The problem at this site is how to cover a helical surface where hydrophobic side chains lie among glutamates and lysines. A binder has to shield the nonpolar parts from water without burying a charge that has no partner. The target is the lactose/cellobiose-specific IIB subunit of a phosphotransferase system from Anaerofustis, and the binder is a 118-residue nanobody.

The target sequence is: MITVLVVCGSGVATSTLASEKLKSLCKDENIEIDTYQCKTSDAKARKKMIDPDIIVTTTNMNEEFDIPVINGKALISEVGIKEFKLEFFEAMVKLLGSKSSSVQNG

The starting nanobody is: EVQLVESGGGLVQPGGSLTLSCAASGSTFTFIFMAWYRQAPGKKRELVAGILVNGFTAYADSVKGRFTISRDNAKNSVYLQMNSLRAEDTAVYYCAVADPGRTTIGHWGQGTLVTVSS

Structure prediction before any mutation:
């Protein structure tokens, strides 16, 4: 199961909306994901605890991570959804491909 | 029982083109993820291109702009159009699929050899 950490800079309502929108976009494409939510200030700690595959953020983050970090402002604004989908699903394809390569250590 | 059969490999000159095909048999469901991998002698198997059930694709940087992955869900088939082939594209190419509701590769083909040589 692909696991996504959704990071928002403002209140809980924004992170919940972004998370629900993302799950809905994936479900409409016959793809199930797990999502977890946090504030920007908690992102480093939550990333360590959950070990997500992808970070989707609706705000600017100054921290760098060793996994894909994708701008998800479109999940809230609904402007640029097509571009977000392209970036997000491209990252998912590459992640799925790399997981299988890891299993093929033979 | 799912079986994957690759075809379309062969010997081609640099700058040439090939189309690889892979048909899945033994399944009536649509795979969430289908992909082409390749393995050159002495190297690890690497992802070349992948495609989701919704048609979204991604490519290795080395093949972007030259290769195109596509799928036909009615035929349970995935294709790789390879253009502007180079010597470094020489490898055994493998078809791979993930089962519905899974995010890890469940089935692999036996591979088809592509040789790019003068």
């Amino acid at each position: 199961m692909i696991t996504v950490l959704v990071v928002c800079g403002s209140g809980v309502a924004t992170s919940t909306l972004a998370s629900e929108k993302l799950k809905s976009l994936c479900k409409d494409e016959n793809i199930e994901i797990d999502t977890y939510q946090c504030k920007t200030s908690d992102a480093k700690a939550r990333k360590k605890m959950i070990d997500p595959d992808i970070i989707v953020t609706t705000t600017n983050m100054n921290e760098e991570f060793d996994i894909p970090v994708i701008n998800g402002k479109a999940l809230i604004s609904e402007v640029g959804i097509k571009e977000f989908k392209l970036e997000f699903f491209e990252a998912m394809v590459k992640l799925l491909g790399s997981k299988s390569s890891s299993v093929q250590n033979g | 029982e799912v079986q994957l059969v690759e075809s379309g490999g062969g010997l081609v000159q640099p700058g040439g083109s090939l189309t690889l095909s892979c048909a899945a048999s033994g399944s009536t469901f649509t795979f969430i993820f289908m992909a082409w991998y390749r393995q050159a002698p002495g190297k690890k198997r690497e992802l070349v291109a992948g495609i989701l059930v919704n048609g979204f694709t991604a490519y290795a940087d080395s093949v972007k702009g030259r290769f195109t992955i596509s799928r036909d869900n009615a035929k349970n088939s995935v294709y790789l159009q390879m253009n502007s082939l180079r010597a470094e594209d020489t490898a055994v190419y493998y078809c791979a699929v993930a089962d519905p509701g899974r995010t890890t590769i469940g089935h692999w083909g036996q591979g088809t050899l592509v040789t790019v040589s003068s």

Every gain, loss and neutral result described here is a computational estimate, as is every structure. Numbering runs sequentially along each chain and follows no antibody scheme. Each mutant is made from the running best and compared with it.

The first mutant, I105Q in CDR3, is disfavored by the calculation. The isoleucine rests against target S100, whereas the glutamine mutant cannot be placed reliably on the target, so its contacts are unknown.

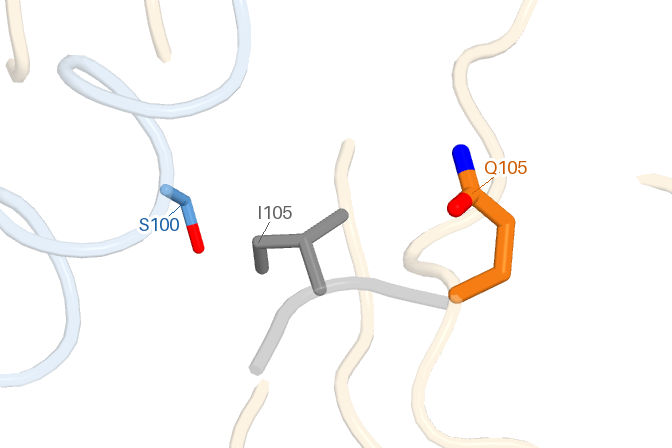
I105Q is laid onto the earlier pose, with the old side chain in gray, the new one in orange and target S100 in blue. These views use one predicted model apiece and draw its polar contacts as dashes; the discussion ignores those that don't recur across predictions.

I105N is also computed to be unfavorable. The shorter amide gives no dependable pose either, which suggests that a polar side chain is a poor substitute for the hydrocarbon beside target S100.

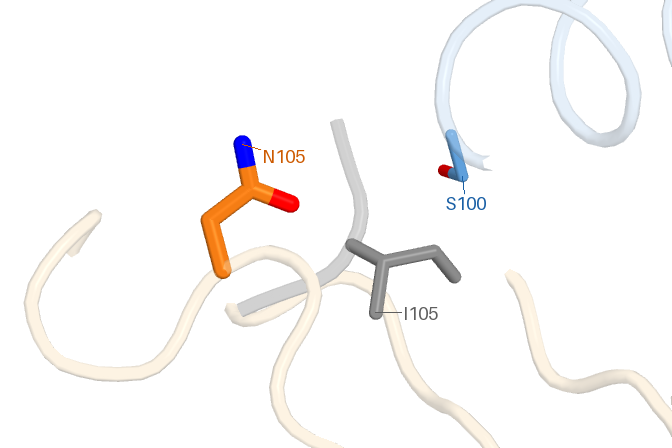
I105N is superimposed on the earlier pose, next to target S100.

The calculation disfavors I51Y in CDR2. The isoleucine only grazes target V93, and with tyrosine the binding mode is uncertain. This position usually points into the nanobody core, so a bulky ring may disturb the support for the loop.

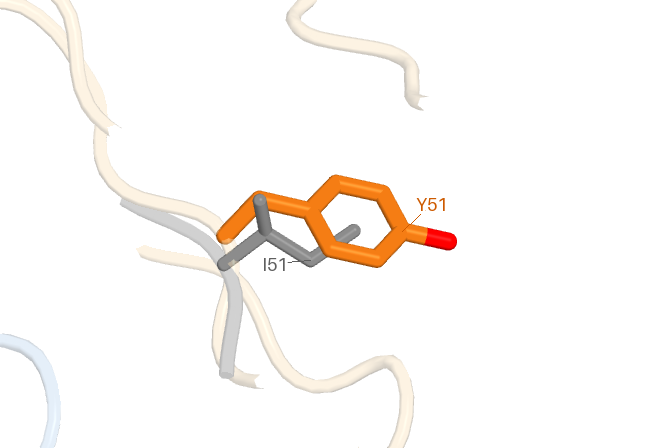
I51Y is shown with no target residue near enough to draw.

Back in CDR3, I105Y is computed to be unfavorable. No trustworthy arrangement replaces the isoleucine's contact with target S100, and a large aromatic ring seems to share the amides' difficulty in standing in for a branched aliphatic group.

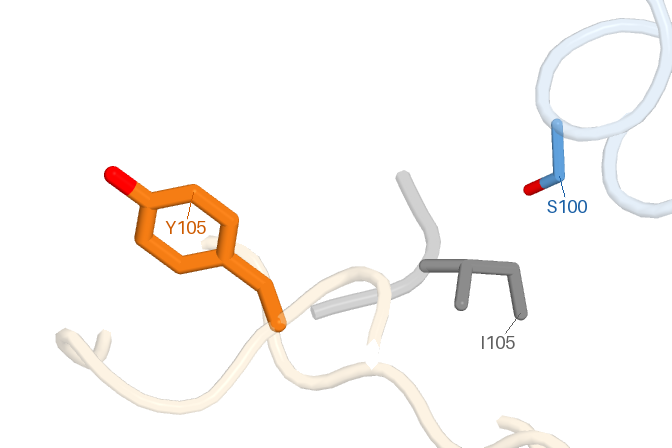
I105Y is overlaid on the earlier pose beside target S100.

G50D in CDR2 is strongly disfavored by the calculation. The glycine lies just within reach of target V93, and the mutant has no reliable pose. An aspartate here would probably force a charge against a nonpolar surface with little room to spare.

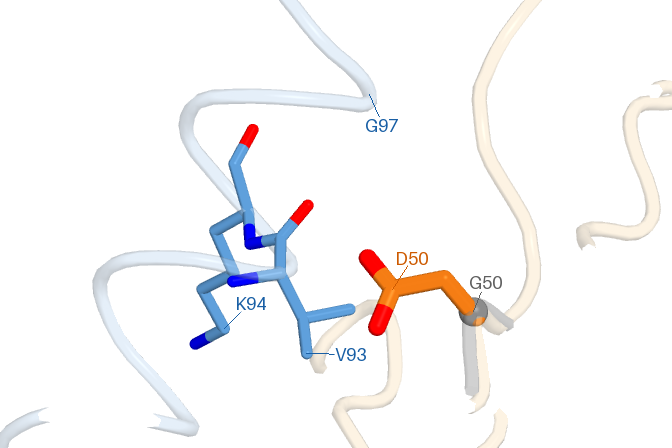
G50D is laid onto the earlier pose, with target V93, K94 and G97.

L52W, also in CDR2, is computed to be unfavorable. Leucine sits against the hydrophobic patch of target F89, M92 and V93. The indole may fit that patch poorly, though the mutant's placement is too uncertain to show it.

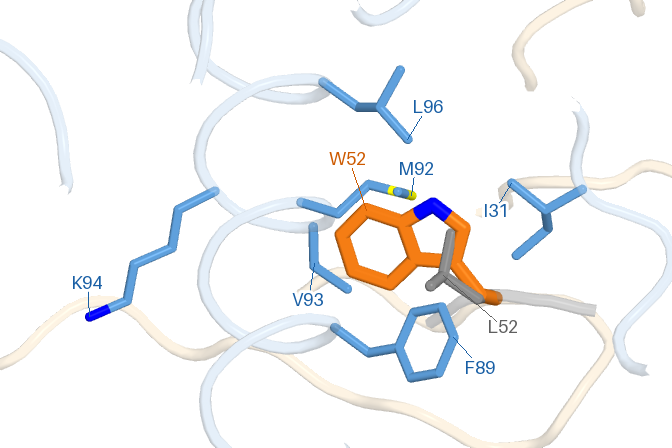
L52W is superimposed on the earlier pose among target I31, F89, M92, V93 and L96.

G50V is disfavored by the calculation, though less severely than G50D. Valine carries no charge, yet it too leaves the pose unresolved. I infer that bulk itself is a problem where the glycine approaches target V93, and that charge adds to it.

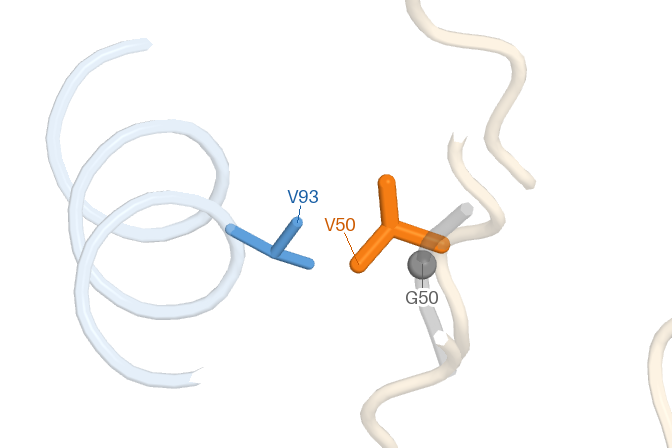
G50V is shown beside target V93.

The CDR2 mutation F56L is computed to be unfavorable. The phenyl ring lies against target L86 and F89, and the leucine mutant yields no convincing complex. A smaller, nonplanar side chain presumably covers this stretch of helix less well.

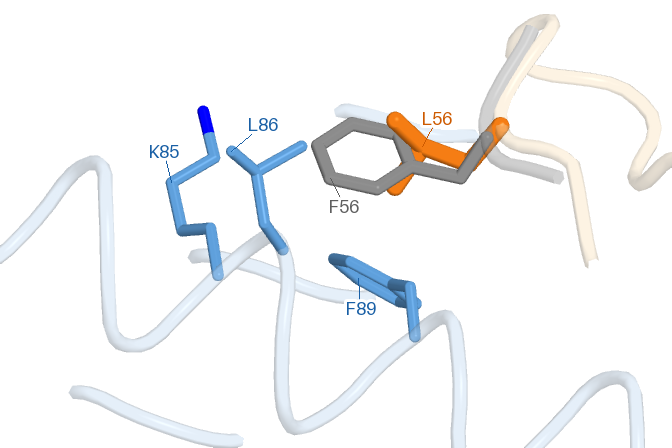
F56L is shown with target K85, L86 and F89.

F56Y is favored by the calculation and becomes the running best. Tyrosine keeps the contacts with target L86 and F89 and also reaches K85. A ring with a polar tip plausibly suits this border between hydrophobic and charged surface.

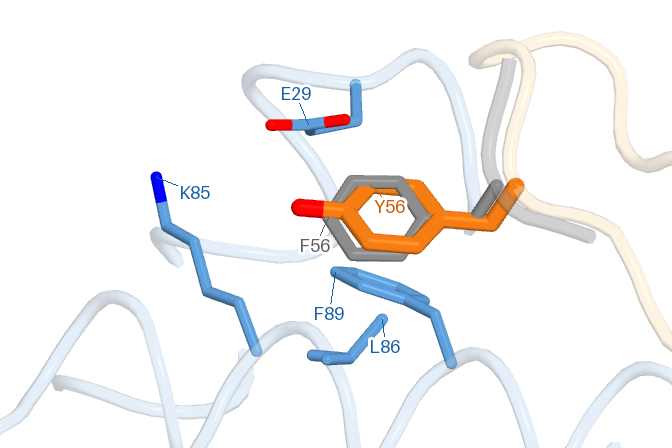
F56Y appears with target E29, K85, L86 and F89.

L52M is computed to be strongly unfavorable. Leucine's packing against target F89, M92 and V93 gives way to an undetermined pose. Methionine is similarly sized and nonpolar, so leucine's branched shape and lower flexibility may be what matter.

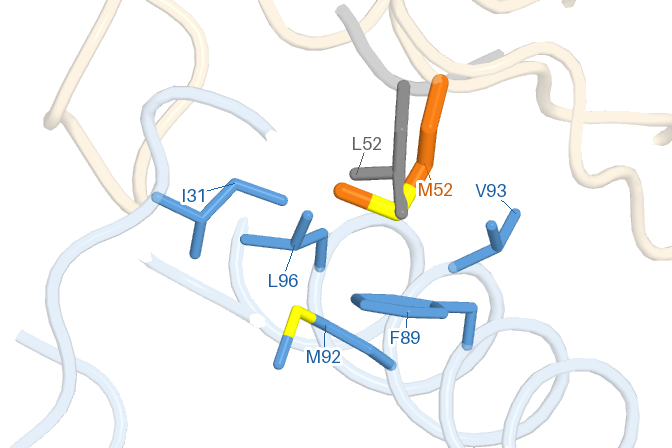
L52M is shown among target I31, F89, M92, V93 and L96.

The calculation strongly favors N54L in CDR2, and it is carried forward. Asparagine touches and hydrogen-bonds to target E29; leucine lies against both D28 and E29 and bonds to E29 through the backbone. The likely lesson is that acidic residues offer methylene groups for packing as well as charges.

The neighbors shift too, which may contribute. Binder I32 gains contact with target N30, binder Y37 with target G97, and binder L52 trades target M92 for E29. Binder V53 loses target I31, and binder T103 loses target M1.

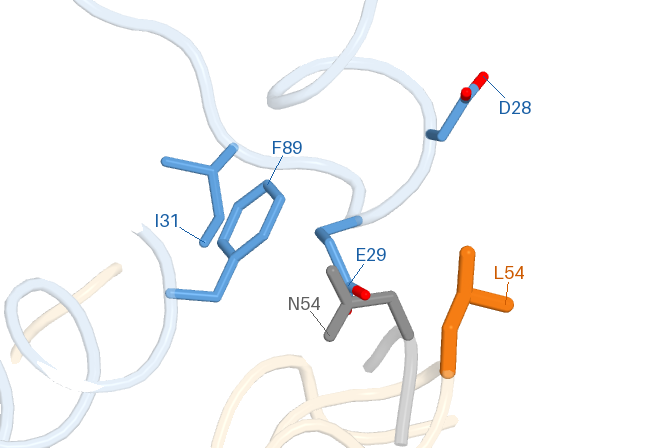
N54L is shown with target D28, E29, I31 and F89.

I105V is computed to be about neutral, so isoleucine stays. Valine preserves the contact with target S100 and makes a backbone hydrogen bond to it. Set beside the amides and tyrosine, this suggests a preference for a beta-branched hydrocarbon, with some latitude in length.

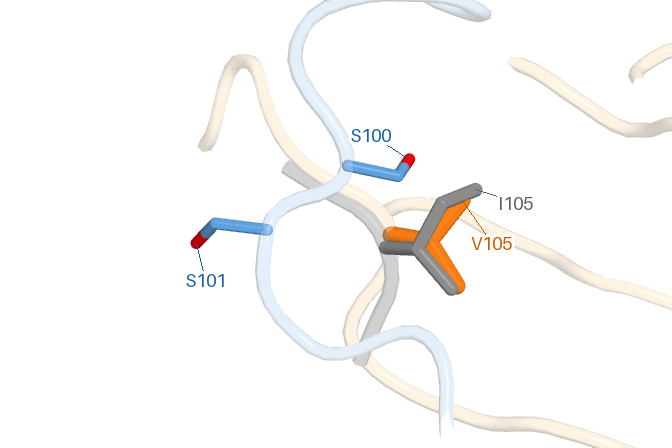
I105V appears next to target S100 and S101.

In CDR1, I32L is disfavored by the calculation. Both isomers touch target N30 and I31, so the contacts do not explain the difference.

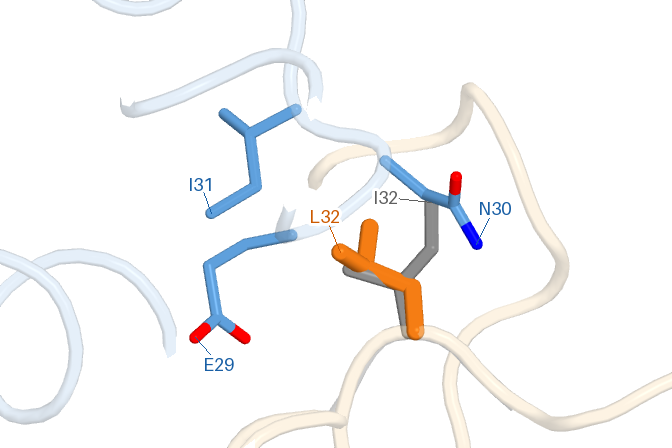
I32L is shown with target E29, N30 and I31.

F33W, at the next CDR1 position, is computed to be unfavorable. Phenylalanine spans target V93, L96 and G97, whereas tryptophan keeps L96 and G97 but loses V93. The larger ring seems to sit differently on the helix, and a new contact between binder Y56 and target E29 does not compensate.

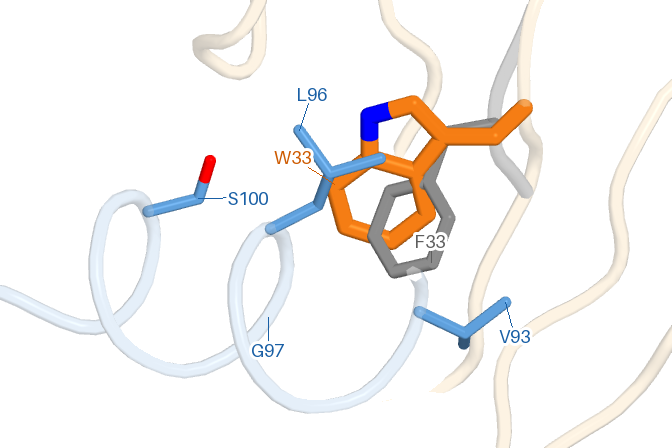
F33W is shown against target V93, L96, G97 and S100.

V53I in CDR2 is computed to be favorable and joins the running best. The backbone hydrogen bond to target E29 survives, and the longer side chain now leans on target E29 and N30. Binder T103 also picks up target I31. The extra carbon probably extends the packing without upsetting the loop.

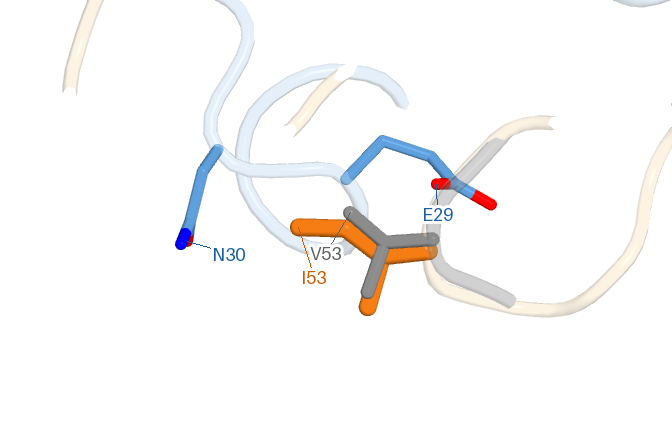
V53I appears beside target E29 and N30.

The calculation disfavors T103K in CDR3. Threonine nestles against target I31 and L96, while lysine makes no persistent contact with the target. A long, charged side chain would be expected to prefer solvent to those nonpolar partners.

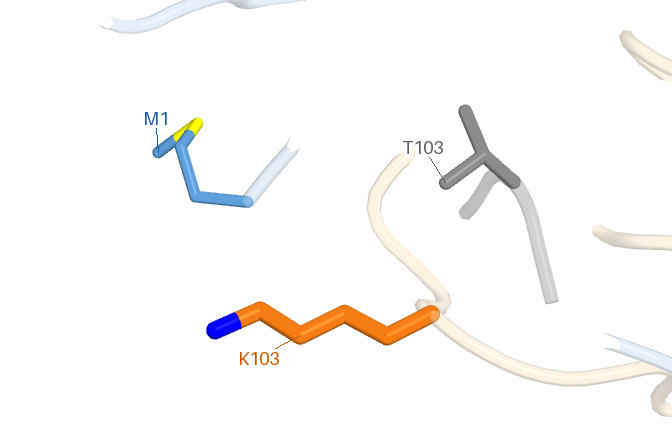
T103K is shown near target M1, with the old binder laid onto the new pose.

A58L in CDR2 is computed to be strongly unfavorable. Alanine fits against target E90, V93 and K94, but leucine retains only V93 and K94. The salt bridge from binder K64 to target E90 disappears, as do the contacts of binder L47 with target G97 and binder T103 with target I31, although binder W108 gains target S100. Such scattered changes suggest that the added bulk tilts the whole nanobody.

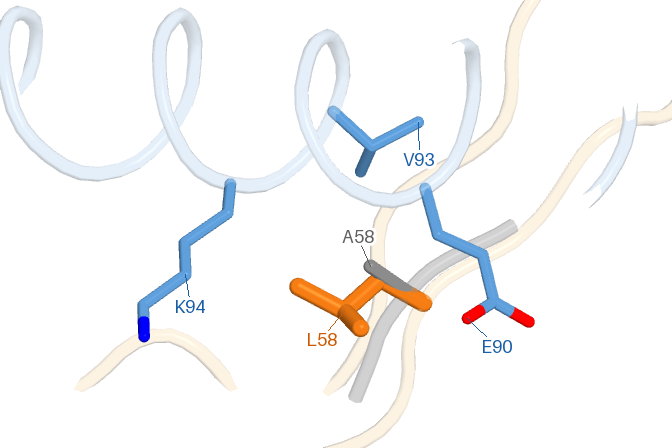
A58L is shown with target E90, V93 and K94.

L52F is strongly disfavored by the calculation. Like leucine, the ring touches target I31, F89 and V93, and it adds M92 and L96 while giving up E29. Nearby, binder I53 loses its backbone hydrogen bond to target E29 and its contact with N30, and binder F33 loses target G97, though binder Y56 gains target E29. The ring appears to win its own packing at its neighbors' expense.

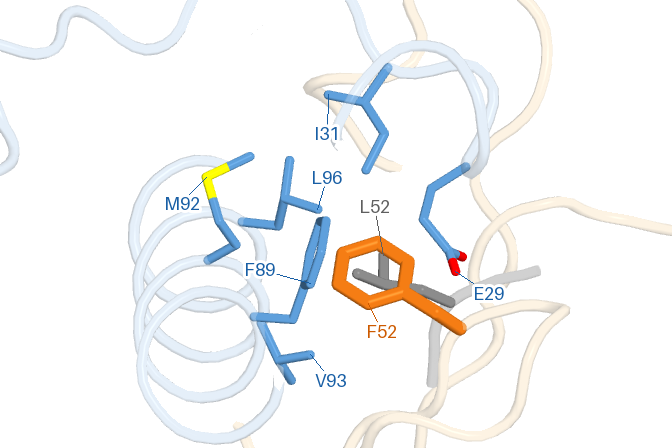
L52F is shown among target E29, I31, F89, M92, V93 and L96.

The best design overall carries V53I, N54L and F56Y, and the calculation strongly favors it over the start, with a confidently predicted interface.

Its sequence is: EVQLVESGGGLVQPGGSLTLSCAASGSTFTFIFMAWYRQAPGKKRELVAGILILGYTAYADSVKGRFTISRDNAKNSVYLQMNSLRAEDTAVYYCAVADPGRTTIGHWGQGTLVTVSS

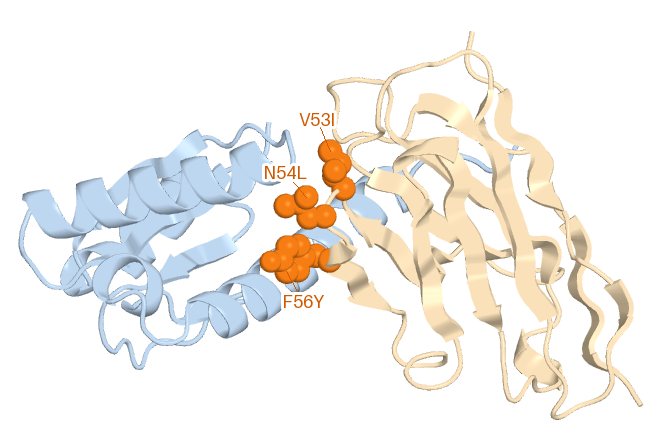
The whole complex is shown with the target in pale blue, the binder in pale orange and the V53I, N54L and F56Y side chains as orange spheres.

Against this target, the predictions favor a closely fitted, largely hydrophobic CDR2. They prefer leucine at binder position 52, facing target I31, F89 and V93, and tyrosine at 56, alongside target K85, L86 and F89. Isoleucine at 53 and leucine at 54 cover target D28 to N30 while backbone hydrogen bonds engage E29. Binder G50 and A58 are best kept small where the target helix comes close, and binder K64 pairs with target E90.

Outside CDR2, the calculation favors isoleucine at 32, phenylalanine at 33, threonine over lysine at 103, and isoleucine or valine at 105. Framework Y37 and L47, which are not varied, rest on target G97. The changes to avoid are bulk at binder positions 50 and 58, charge at 50 and 103, amides or tyrosine at 105, a larger ring at 33, loss of the ring at 56, and aromatics or methionine at 52. Added hydrophobic surface is predicted to help only where its shape fits.